The target is a DUF4224 domain-containing protein from Xanthomonadales.

Target sequence: MSALLTPDDLQALTHKRQPAAQIRELRRMGLQPIVRADGTPAITWDAVNARMQGQAAKPRPQLNLRAFQKAG

Starting nanobody, numbered sequentially along the chain: EVQLVESGGGLVQPGGSLRLSCAASGYTSSIPVTGWYRQAPGKGREFVAAILSTGSTNYADSVKGRFTISRDNSKNTVYLQMNSLRAEDTAVYYCAALPYRYAGGAYWGQGTQVTVSS

Predicted complex (target, then binder):
Amino acid sequence: MSALLTPDDLQALTHKRQPAAQIRELRRMGLQPIVRADGTPAITWDAVNARMQGQAAKPRPQLNLRAFQKAG
Amino acid sequence: EVQLVESGGGLVQPGGSLRLSCAASGYTSSIPVTGWYRQAPGKGREFVAAILSTGSTNYADSVKGRFTISRDNSKNTVYLQMNSLRAEDTAVYYCAALPYRYAGGAYWGQGTQVTVSS
Repeated sequence: MSALLTPDDLQALTHKRQPAAQIRELRRMGLQPIVRADGTPAITWDAVNARMQGQAAKPRPQLNLRAFQKAG
Repeated sequence: EVQLVESGGGLVQPGGSLRLSCAASGYTSSIPVTGWYRQAPGKGREFVAAILSTGSTNYADSVKGRFTISRDNSKNTVYLQMNSLRAEDTAVYYCAALPYRYAGGAYWGQGTQVTVSS
């Protein structure tokens, strides 16, 4: 599991201290923070790094999706 | 508009060291995230290291303990110190930056080749 950005990291990324403002700035940058029950945003380093690359995940080798769909 | 220029690539023997530089110019506002990414022949591009404007860092597991990312704000330059280089580190290394409030995605440099060979 990827590490979360710290409160200091969020301030550096957004230039904002208030949670609502941080959430707005993260979304403007194309990030989708998880909003905790106390209203604070959570975002991982994996999400930041994926946004930097702008790439879809590389496809895995082909699998038979019908076989996997029936397992559930 | 941000322009990124990488330098410092080259040919080095296994166990050797190189220091890459990423000089940023153009846009005068802060750049909250700068990172290094690499692409080996026939493979996808992978994350190496990233640094925030305050100095917080994150590394790929494959380079932890060998590579160090750092920032010189007075020169708008981010460095990647690469020690204990291995053949598997051979790749084109790209610098990328995500400017504050820019919806168009990250800016990318042209890349610099690092080759680790006996």

All structures and binding effects described here come from computer prediction, and none from experiment.

## Trial 1: Two glycines

Is a binder with Gly35 to Glu and Gly105 to Leu going to bind the target worse? Yes, far worse, the prediction says.

Gly35 in CDR1 only grazes the target's Met52, as Gly105 in CDR3 does the target's Arg51. With side chains added at both, the binder cannot be placed confidently. A charge beside methionine or a stiffer loop could be responsible. The starting nanobody remains the working design.

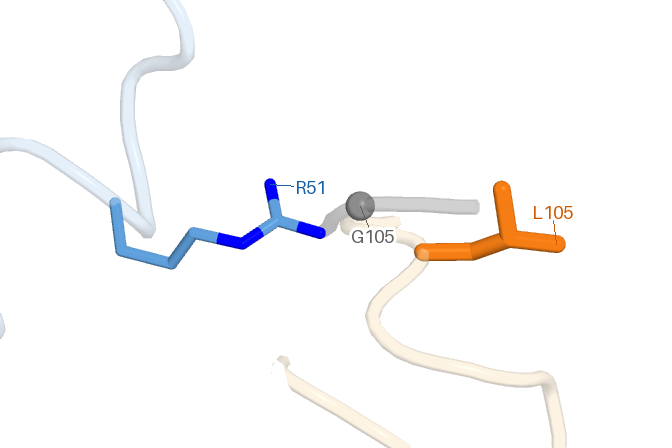
Gly105 to Leu near target Arg51, with the variant laid onto the earlier pose; close-ups show old side chains in gray, new ones in orange and target residues in blue. Only one of the repeated predictions is pictured each time, with dashes for its possible hydrogen bonds; a bond that most other predictions lack is treated as absent in the text.

## Trial 2: Two rings in CDR3

True or false: Leu98 to Trp with Ala103 to Tyr binds less tightly than the working design. False; it is predicted to bind more tightly.

Trp98 keeps leucine's contacts with the target's Met29 and Met52 and also reaches its Leu31 and Arg51. Tyr103 retains a backbone hydrogen bond to target Arg51, lies against target Glu25, Arg28 and Met29, and hydrogen-bonds to that glutamate. The binder's Arg101 loses its salt bridge to the same glutamate, but the broader packing of the rings plausibly outweighs this. Both mutations are carried forward.

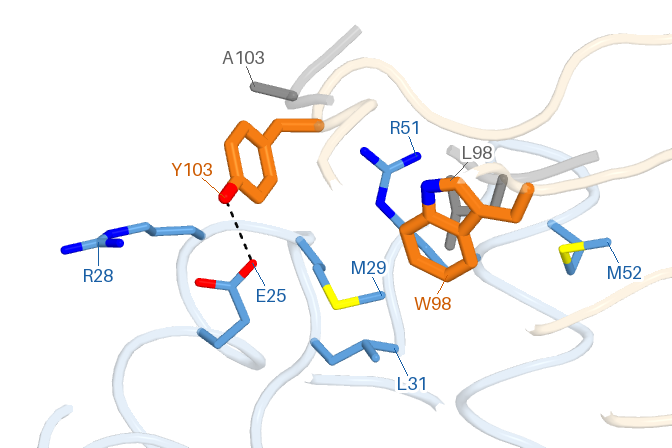
Leu98 to Trp and Ala103 to Tyr among target Glu25, Arg28, Met29, Leu31, Arg51 and Met52.

## Trial 3: Positions 98 and 100

Suppose we make Trp98 to Leu and Tyr100 to His. Would that be an upgrade for binding? No, a large predicted downgrade.

Leu98 still meets the target's Met29, Arg51 and Met52, but not its Leu31. His100 hydrogen-bonds to target His15, yet gives up tyrosine's packing and hydrogen bond at target Thr14. The binder's Tyr103 also lets go of target Glu25. Smaller side chains may loosen CDR3 here, though neither mutation is tested alone.

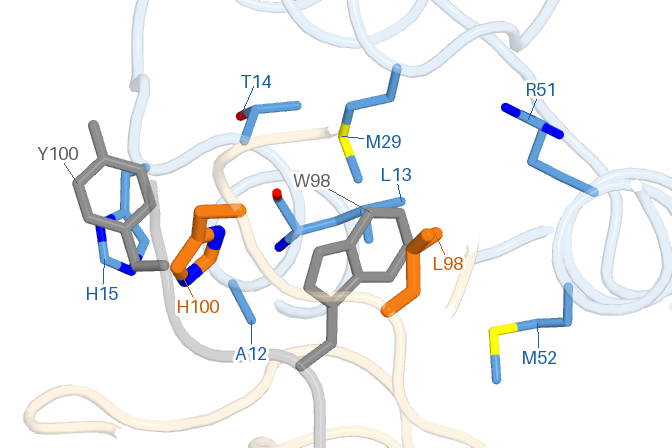
Trp98 to Leu and Tyr100 to His, with target Thr14, His15, Met29, Arg51 and Met52.

## Trial 4: Positions 32 and 102

Is Pro32 to Val with Tyr102 to Phe going to make binding worse? No, the modelled binding is better.

In CDR1, valine rests on the target's Leu13 as proline does, and neither ring at 102 in CDR3 holds a steady contact. The framework's Tyr37 gains a hydrogen bond to the backbone of target Asn49, while other contacts lapse, including the bond from binder Ser30 to target His15. These exchanges do not clearly explain the gain. Both mutations join the working design.

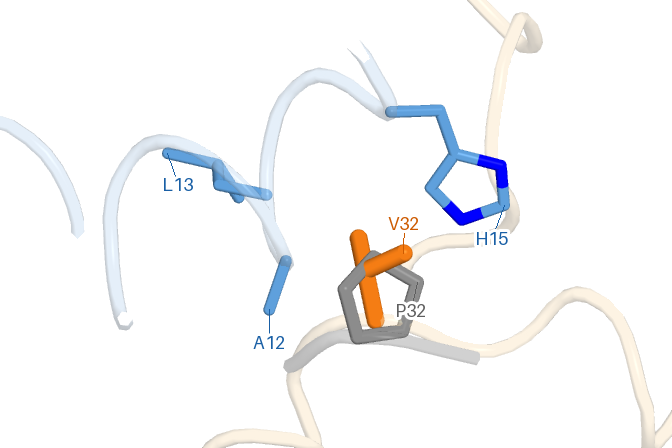
Pro32 to Val beside target Ala12, Leu13 and His15.

## Trial 5: Positions 58 and 104

True or false: Asn58 to Val with Gly104 to Leu binds less tightly than the working design. True, far less tightly by prediction.

Asn58 in CDR2 lies against the target's Trp45 and hydrogen-bonds to its Asn49, a bond that valine's side chain cannot make. Gly104 in CDR3 just brushes target Arg51, and leucine may crowd the loop. The variant has no reliable pose, so both explanations are conjecture.

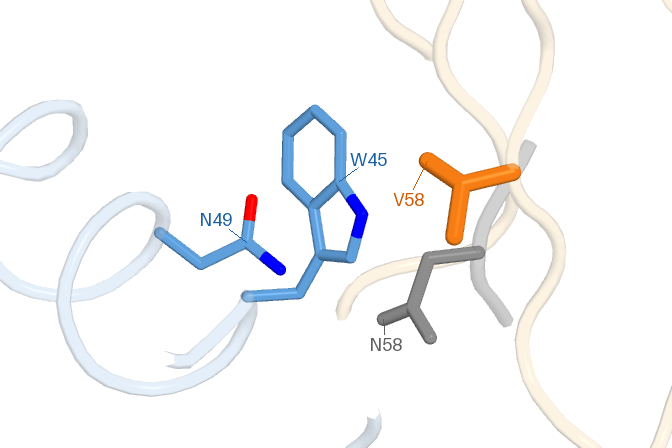
Asn58 to Val with target Trp45 and Asn49.

## Trial 6: Two serines in CDR2

Suppose the mutations are Ser53 to Ile and Ser56 to Phe. Is that an upgrade? No, the computed binding takes a steep downgrade.

Ser53 hardly reaches the target's Ala12, but Ser56 hydrogen-bonds to its Asp9. Phenylalanine would offer that carboxylate a bulky, greasy ring in place of a hydroxyl. The mismatch is a reasonable suspect, although the complex is too uncertain to inspect.

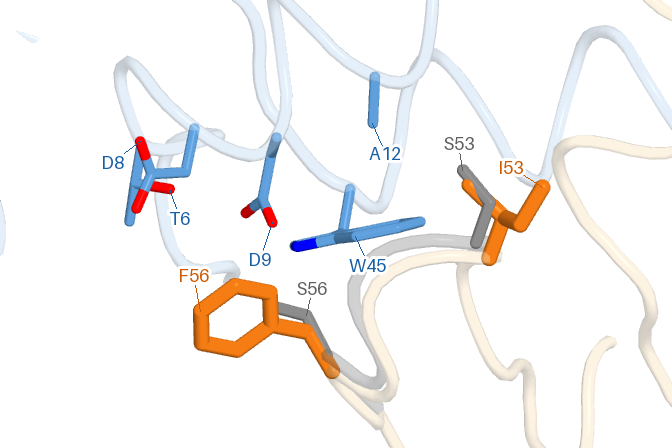
Ser53 to Ile and Ser56 to Phe near target Asp9, Ala12 and Trp45.

## Trial 7: Positions 53 and 101

Will a variant with Ser53 to Trp and Arg101 to Tyr bind worse? Yes, it is expected to bind much worse.

Trp53 packs against the target's Ala12 and hydrogen-bonds to its backbone. Tyr101 finds no steady partner, where arginine skims target Glu25. Meanwhile binder Tyr37 loses its bond to target Asn49, and binder Ala50 leaves target Trp45. A new local contact, it seems, can come at the expense of the fit elsewhere.

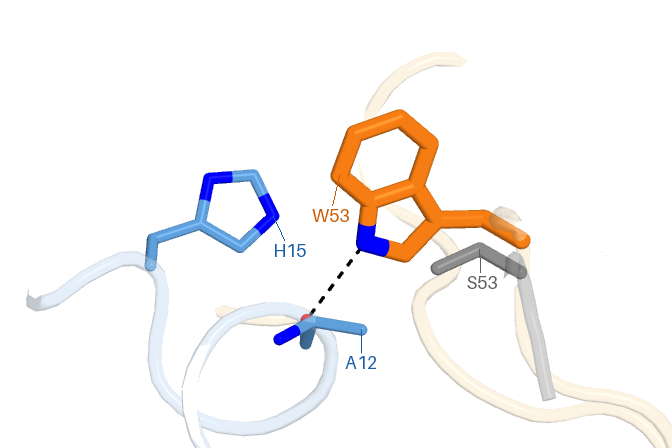
Ser53 to Trp with target Ala12 and His15.

## Trial 8: Positions 33 and 57

True or false: Val33 to Phe with Thr57 to Glu loosens binding. True, and the predicted loss is large.

Phe33 in CDR1 adds the target's Val48 to valine's contact with its Met52. Glu57 in CDR2, like threonine, scarcely meets target Trp45. Some new contacts form elsewhere, but hydrogen bonds disappear between binder Tyr37 and target Asn49, and between binder Tyr103 and target Arg51. The rigid ring may be too bulky, or the new charge unwelcome.

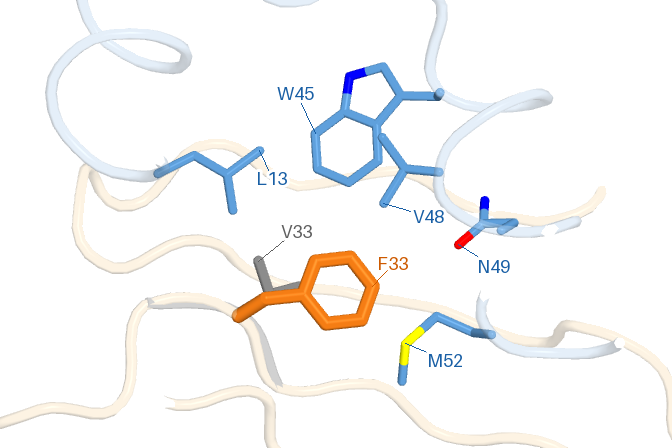
Val33 to Phe near target Trp45, Val48, Asn49 and Met52, with the old binder laid onto the new pose.

## Trial 9: Positions 34 and 58

Suppose we try Thr34 to Leu and Asn58 to Ala. Would binding get an upgrade? No, a downgrade is predicted.

Position 34 in CDR1 has no lasting target contact either way. Ala58 still touches the target's Trp45 but cannot hydrogen-bond to its Asn49. The binder's Tyr37 switches from that asparagine's backbone to its side chain, and binder Tyr100 slips off target Thr14. Removing the amide at 58 may disturb the fit, though an indirect effect from Leu34 is possible.

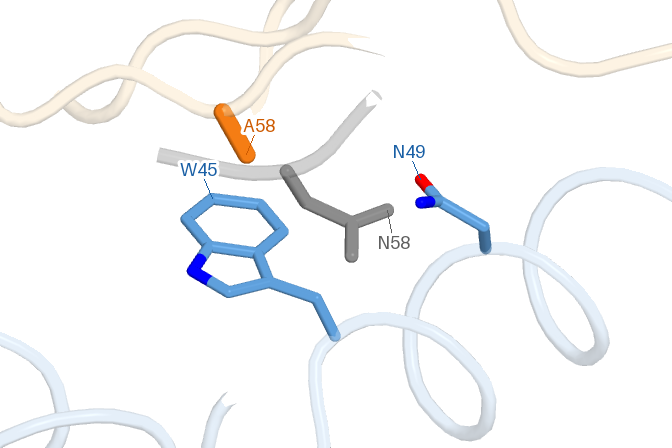
Asn58 to Ala beside target Trp45 and Asn49.

## Trial 10: Positions 33 and 102

Is the variant with Val33 to Leu and Phe102 to Tyr going to bind worse? No, better, according to the prediction.

Leu33 keeps the target's Met52 and extends to its Trp45, while the restored Tyr102 makes no steady contact. Binder Leu52 picks up target Leu13, and binder Ala50 loses target Trp45. Leucine is longer than valine and more adaptable than phenylalanine, which may suit this hydrophobic patch, though its effect is not isolated. The working design takes both mutations.

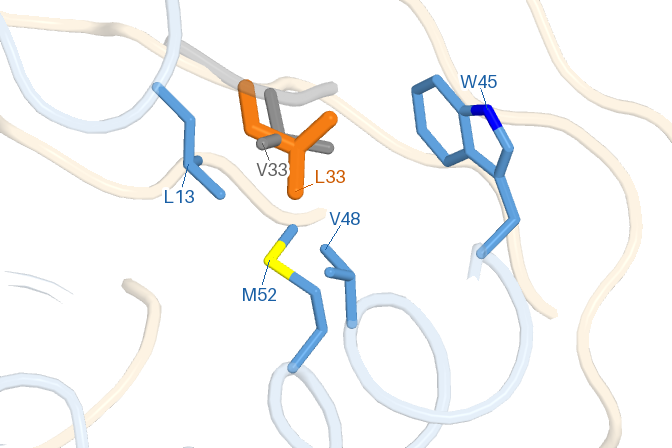
Val33 to Leu among target Leu13, Trp45, Val48 and Met52.

## Trial 11: Small hydroxyls in CDR3

True or false: Tyr100 to Ser with Tyr103 to Thr binds less tightly than the working design. True, the computed binding is weaker.

Ser100 keeps the target's His15 but loses its Thr14. Thr103 holds none of tyrosine's contacts with target Glu25, Arg28 and Met29, and the binder shifts. A hydroxyl on a short side chain apparently cannot span the distance to that helix.

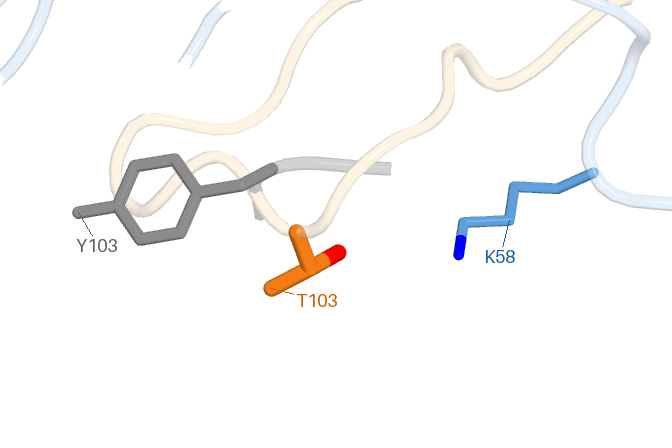
Tyr103 to Thr with target Lys58, the old binder laid onto the new pose.

## Trial 12: Phenylalanines in CDR3

Suppose we keep the rings, with Tyr100 to Phe and Tyr103 to Phe. An upgrade? No, a downgrade in modelled binding.

Phe100 preserves the packing on the target's Thr14 and His15. Phe103 stays against target Arg28 and Met29 but loses target Glu25, which forms a salt bridge with the binder's Arg101 instead. The missing hydroxyl at 103 is the likelier cause, since the contacts change there, but both hydroxyls go at once.

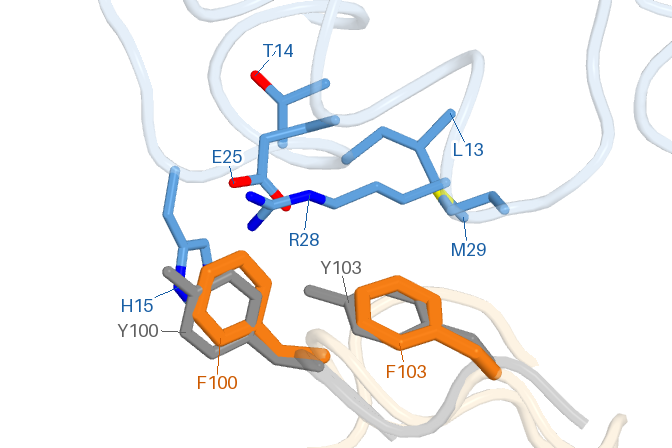
Tyr100 to Phe and Tyr103 to Phe near target Thr14, His15, Glu25, Arg28 and Met29, with the old binder laid onto the new pose.

## Trial 13: Two asparagines

Are Gly35 to Asn and Tyr100 to Asn going to make binding worse? No, it is predicted to be about equal.

Asn35 packs against the target's Met52 and hydrogen-bonds to its Asn49. Asn100 loses target Thr14 and only grazes target His15. The pose shifts, with binder Tyr37 and Arg45 gaining hydrogen bonds to target Gln53. Gains along this helix may offset losses around the target's loop. The working design stays as it is.

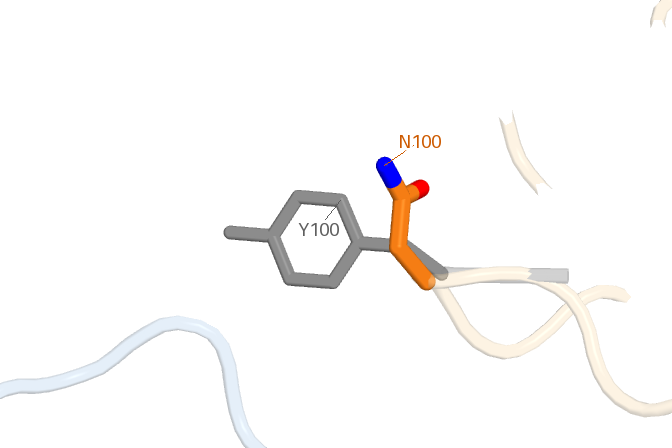
Tyr100 to Asn, with the old binder laid onto the new pose and no target residue close enough to draw.

## Trial 14: Positions 34 and 103

True or false: Thr34 to Ser with Tyr103 to Leu weakens binding. True, the predicted grip is less tight.

Either residue at 34 merely brushes the target's Met52. Leu103 retains target Arg28 but gives up target Glu25 and Met29. Hydrophobic bulk alone seems a poor substitute for a flat ring with a polar tip.

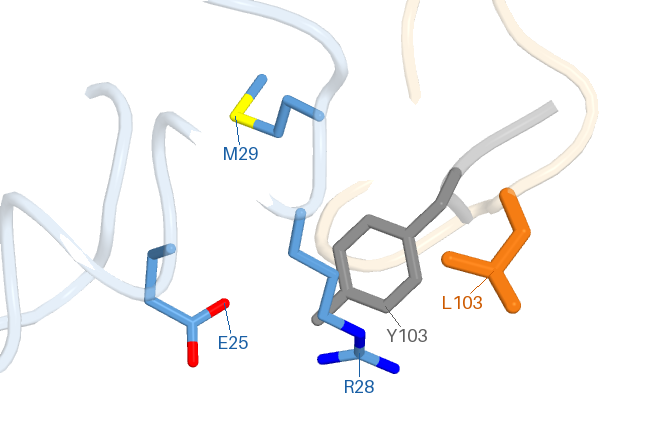
Tyr103 to Leu with target Glu25, Arg28 and Met29.

## Trial 15: Neighbours in CDR2

Suppose we introduce Ser56 to Thr and Thr57 to Ile. Would that upgrade binding? No, it is a major downgrade in the prediction.

Thr56 keeps the hydrogen bond to the target's Asp9 and adds packing there, while Ile57 loses only a faint touch on target Trp45. Farther away, binder Tyr37 loses its bond to target Asn49, and binder Leu52 leaves target Leu13. The local contacts do not explain so large a drop.

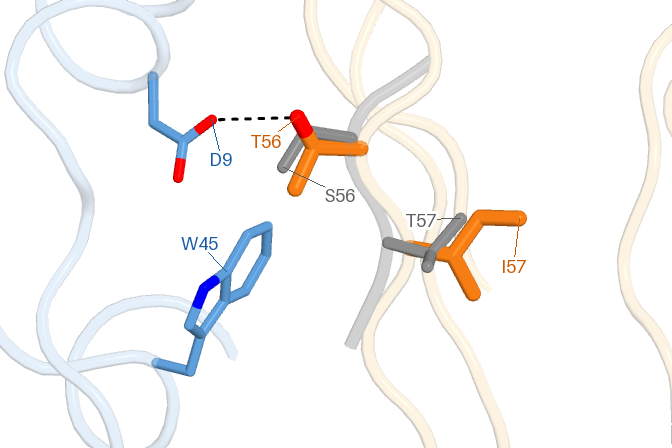
Ser56 to Thr and Thr57 to Ile beside target Asp9 and Trp45.

## Trial 16: Positions 58 and 101

Is Asn58 to Ser with Arg101 to Lys going to bind worse? Yes, worse, as modelled.

Ser58 reproduces both the packing on the target's Trp45 and the hydrogen bond to its Asn49. Lys101 gives up only a marginal contact with target Glu25. The contacts leave this result unexplained, so keeping the same partners does not guarantee the same predicted affinity.

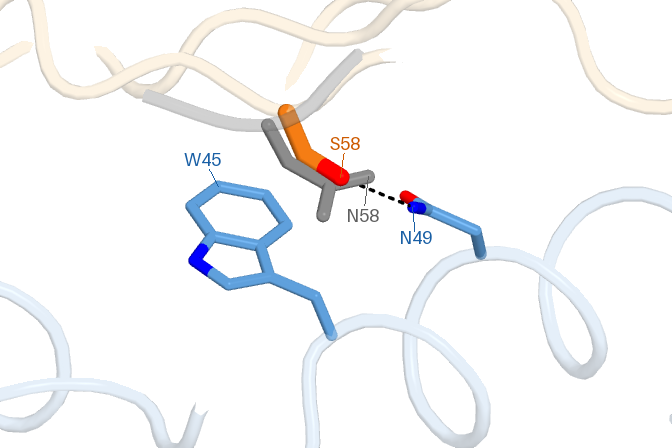
Asn58 to Ser near target Trp45 and Asn49.

## Trial 17: Positions 97 and 103

True or false: Ala97 to Val with Tyr103 to Lys binds less tightly than the working design. True, far less tightly by computation.

Val97 in CDR3, like alanine, hardly meets the target's Met52. Lysine looks like a natural partner for target Glu25, yet Lys103 settles on nothing and the pose shifts. A flexible, charged chain probably cannot replace the ring's packing, though Val97 may contribute to the loss.

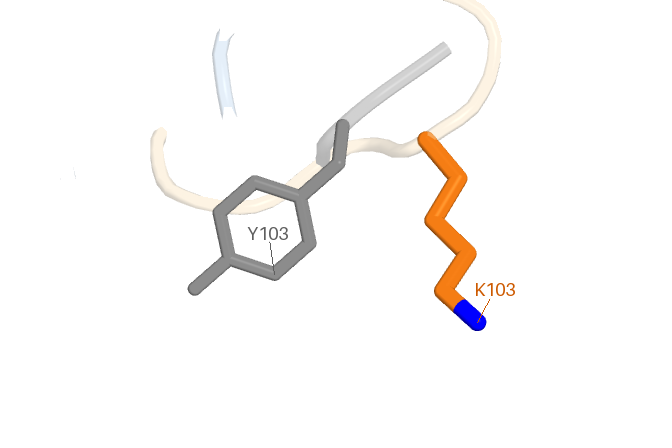
Tyr103 to Lys, with the old binder laid onto the new pose and no target residue near enough to show.

## What the target wants

The best design overall comes from trial 10 and is predicted to bind far better than the start, with a confidently modelled interface. It carries Pro32 to Val, Val33 to Leu, Leu98 to Trp and Ala103 to Tyr.

Final sequence: EVQLVESGGGLVQPGGSLRLSCAASGYTSSIVLTGWYRQAPGKGREFVAAILSTGSTNYADSVKGRFTISRDNSKNTVYLQMNSLRAEDTAVYYCAAWPYRYYGGAYWGQGTQVTVSS

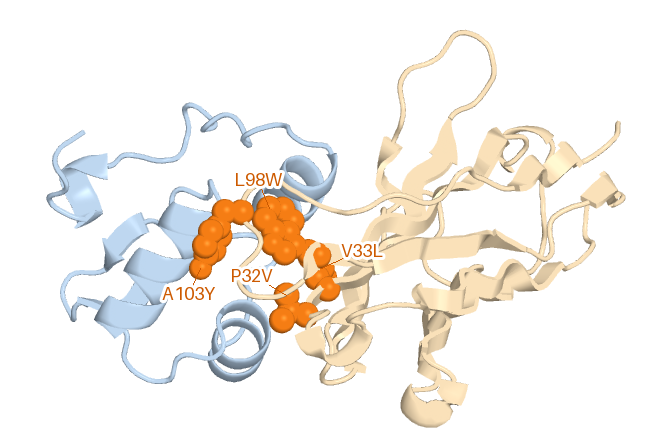
The final complex, with the target pale blue, the binder pale orange and side chains that differ from the start as orange spheres.

The predictions favor hydrophobic cover for the target's helices. The binder's Trp98 lies on target Met29, Arg51 and Met52, its Leu33 spans target Trp45 and Met52, and its Val32 and Leu52 meet target Leu13. The framework aromatics Tyr37, Phe47 and Trp108 cover the target's stretch from Asn49 to Gln53.

They also favor well-placed polar groups. Tyrosine at binder position 103 supplies both a ring for target Arg28 and Met29 and a hydroxyl for target Glu25. The binder's Ser56 pairs with target Asp9, and its Asn58 and Tyr37 with target Asn49. Binder Tyr100 covers target Thr14 and His15, although asparagine there is tolerated alongside binder Asn35.

The predictions argue against replacing the binder's Tyr103, Ser56 or Asn58, and against phenylalanine at 33, glutamate at 35, bulk at 53, glutamate or isoleucine at 57, and leucine at 104 or 105. Each of these cautions rests on paired mutations, so the firmest is the one that recurs most: keep tyrosine at 103.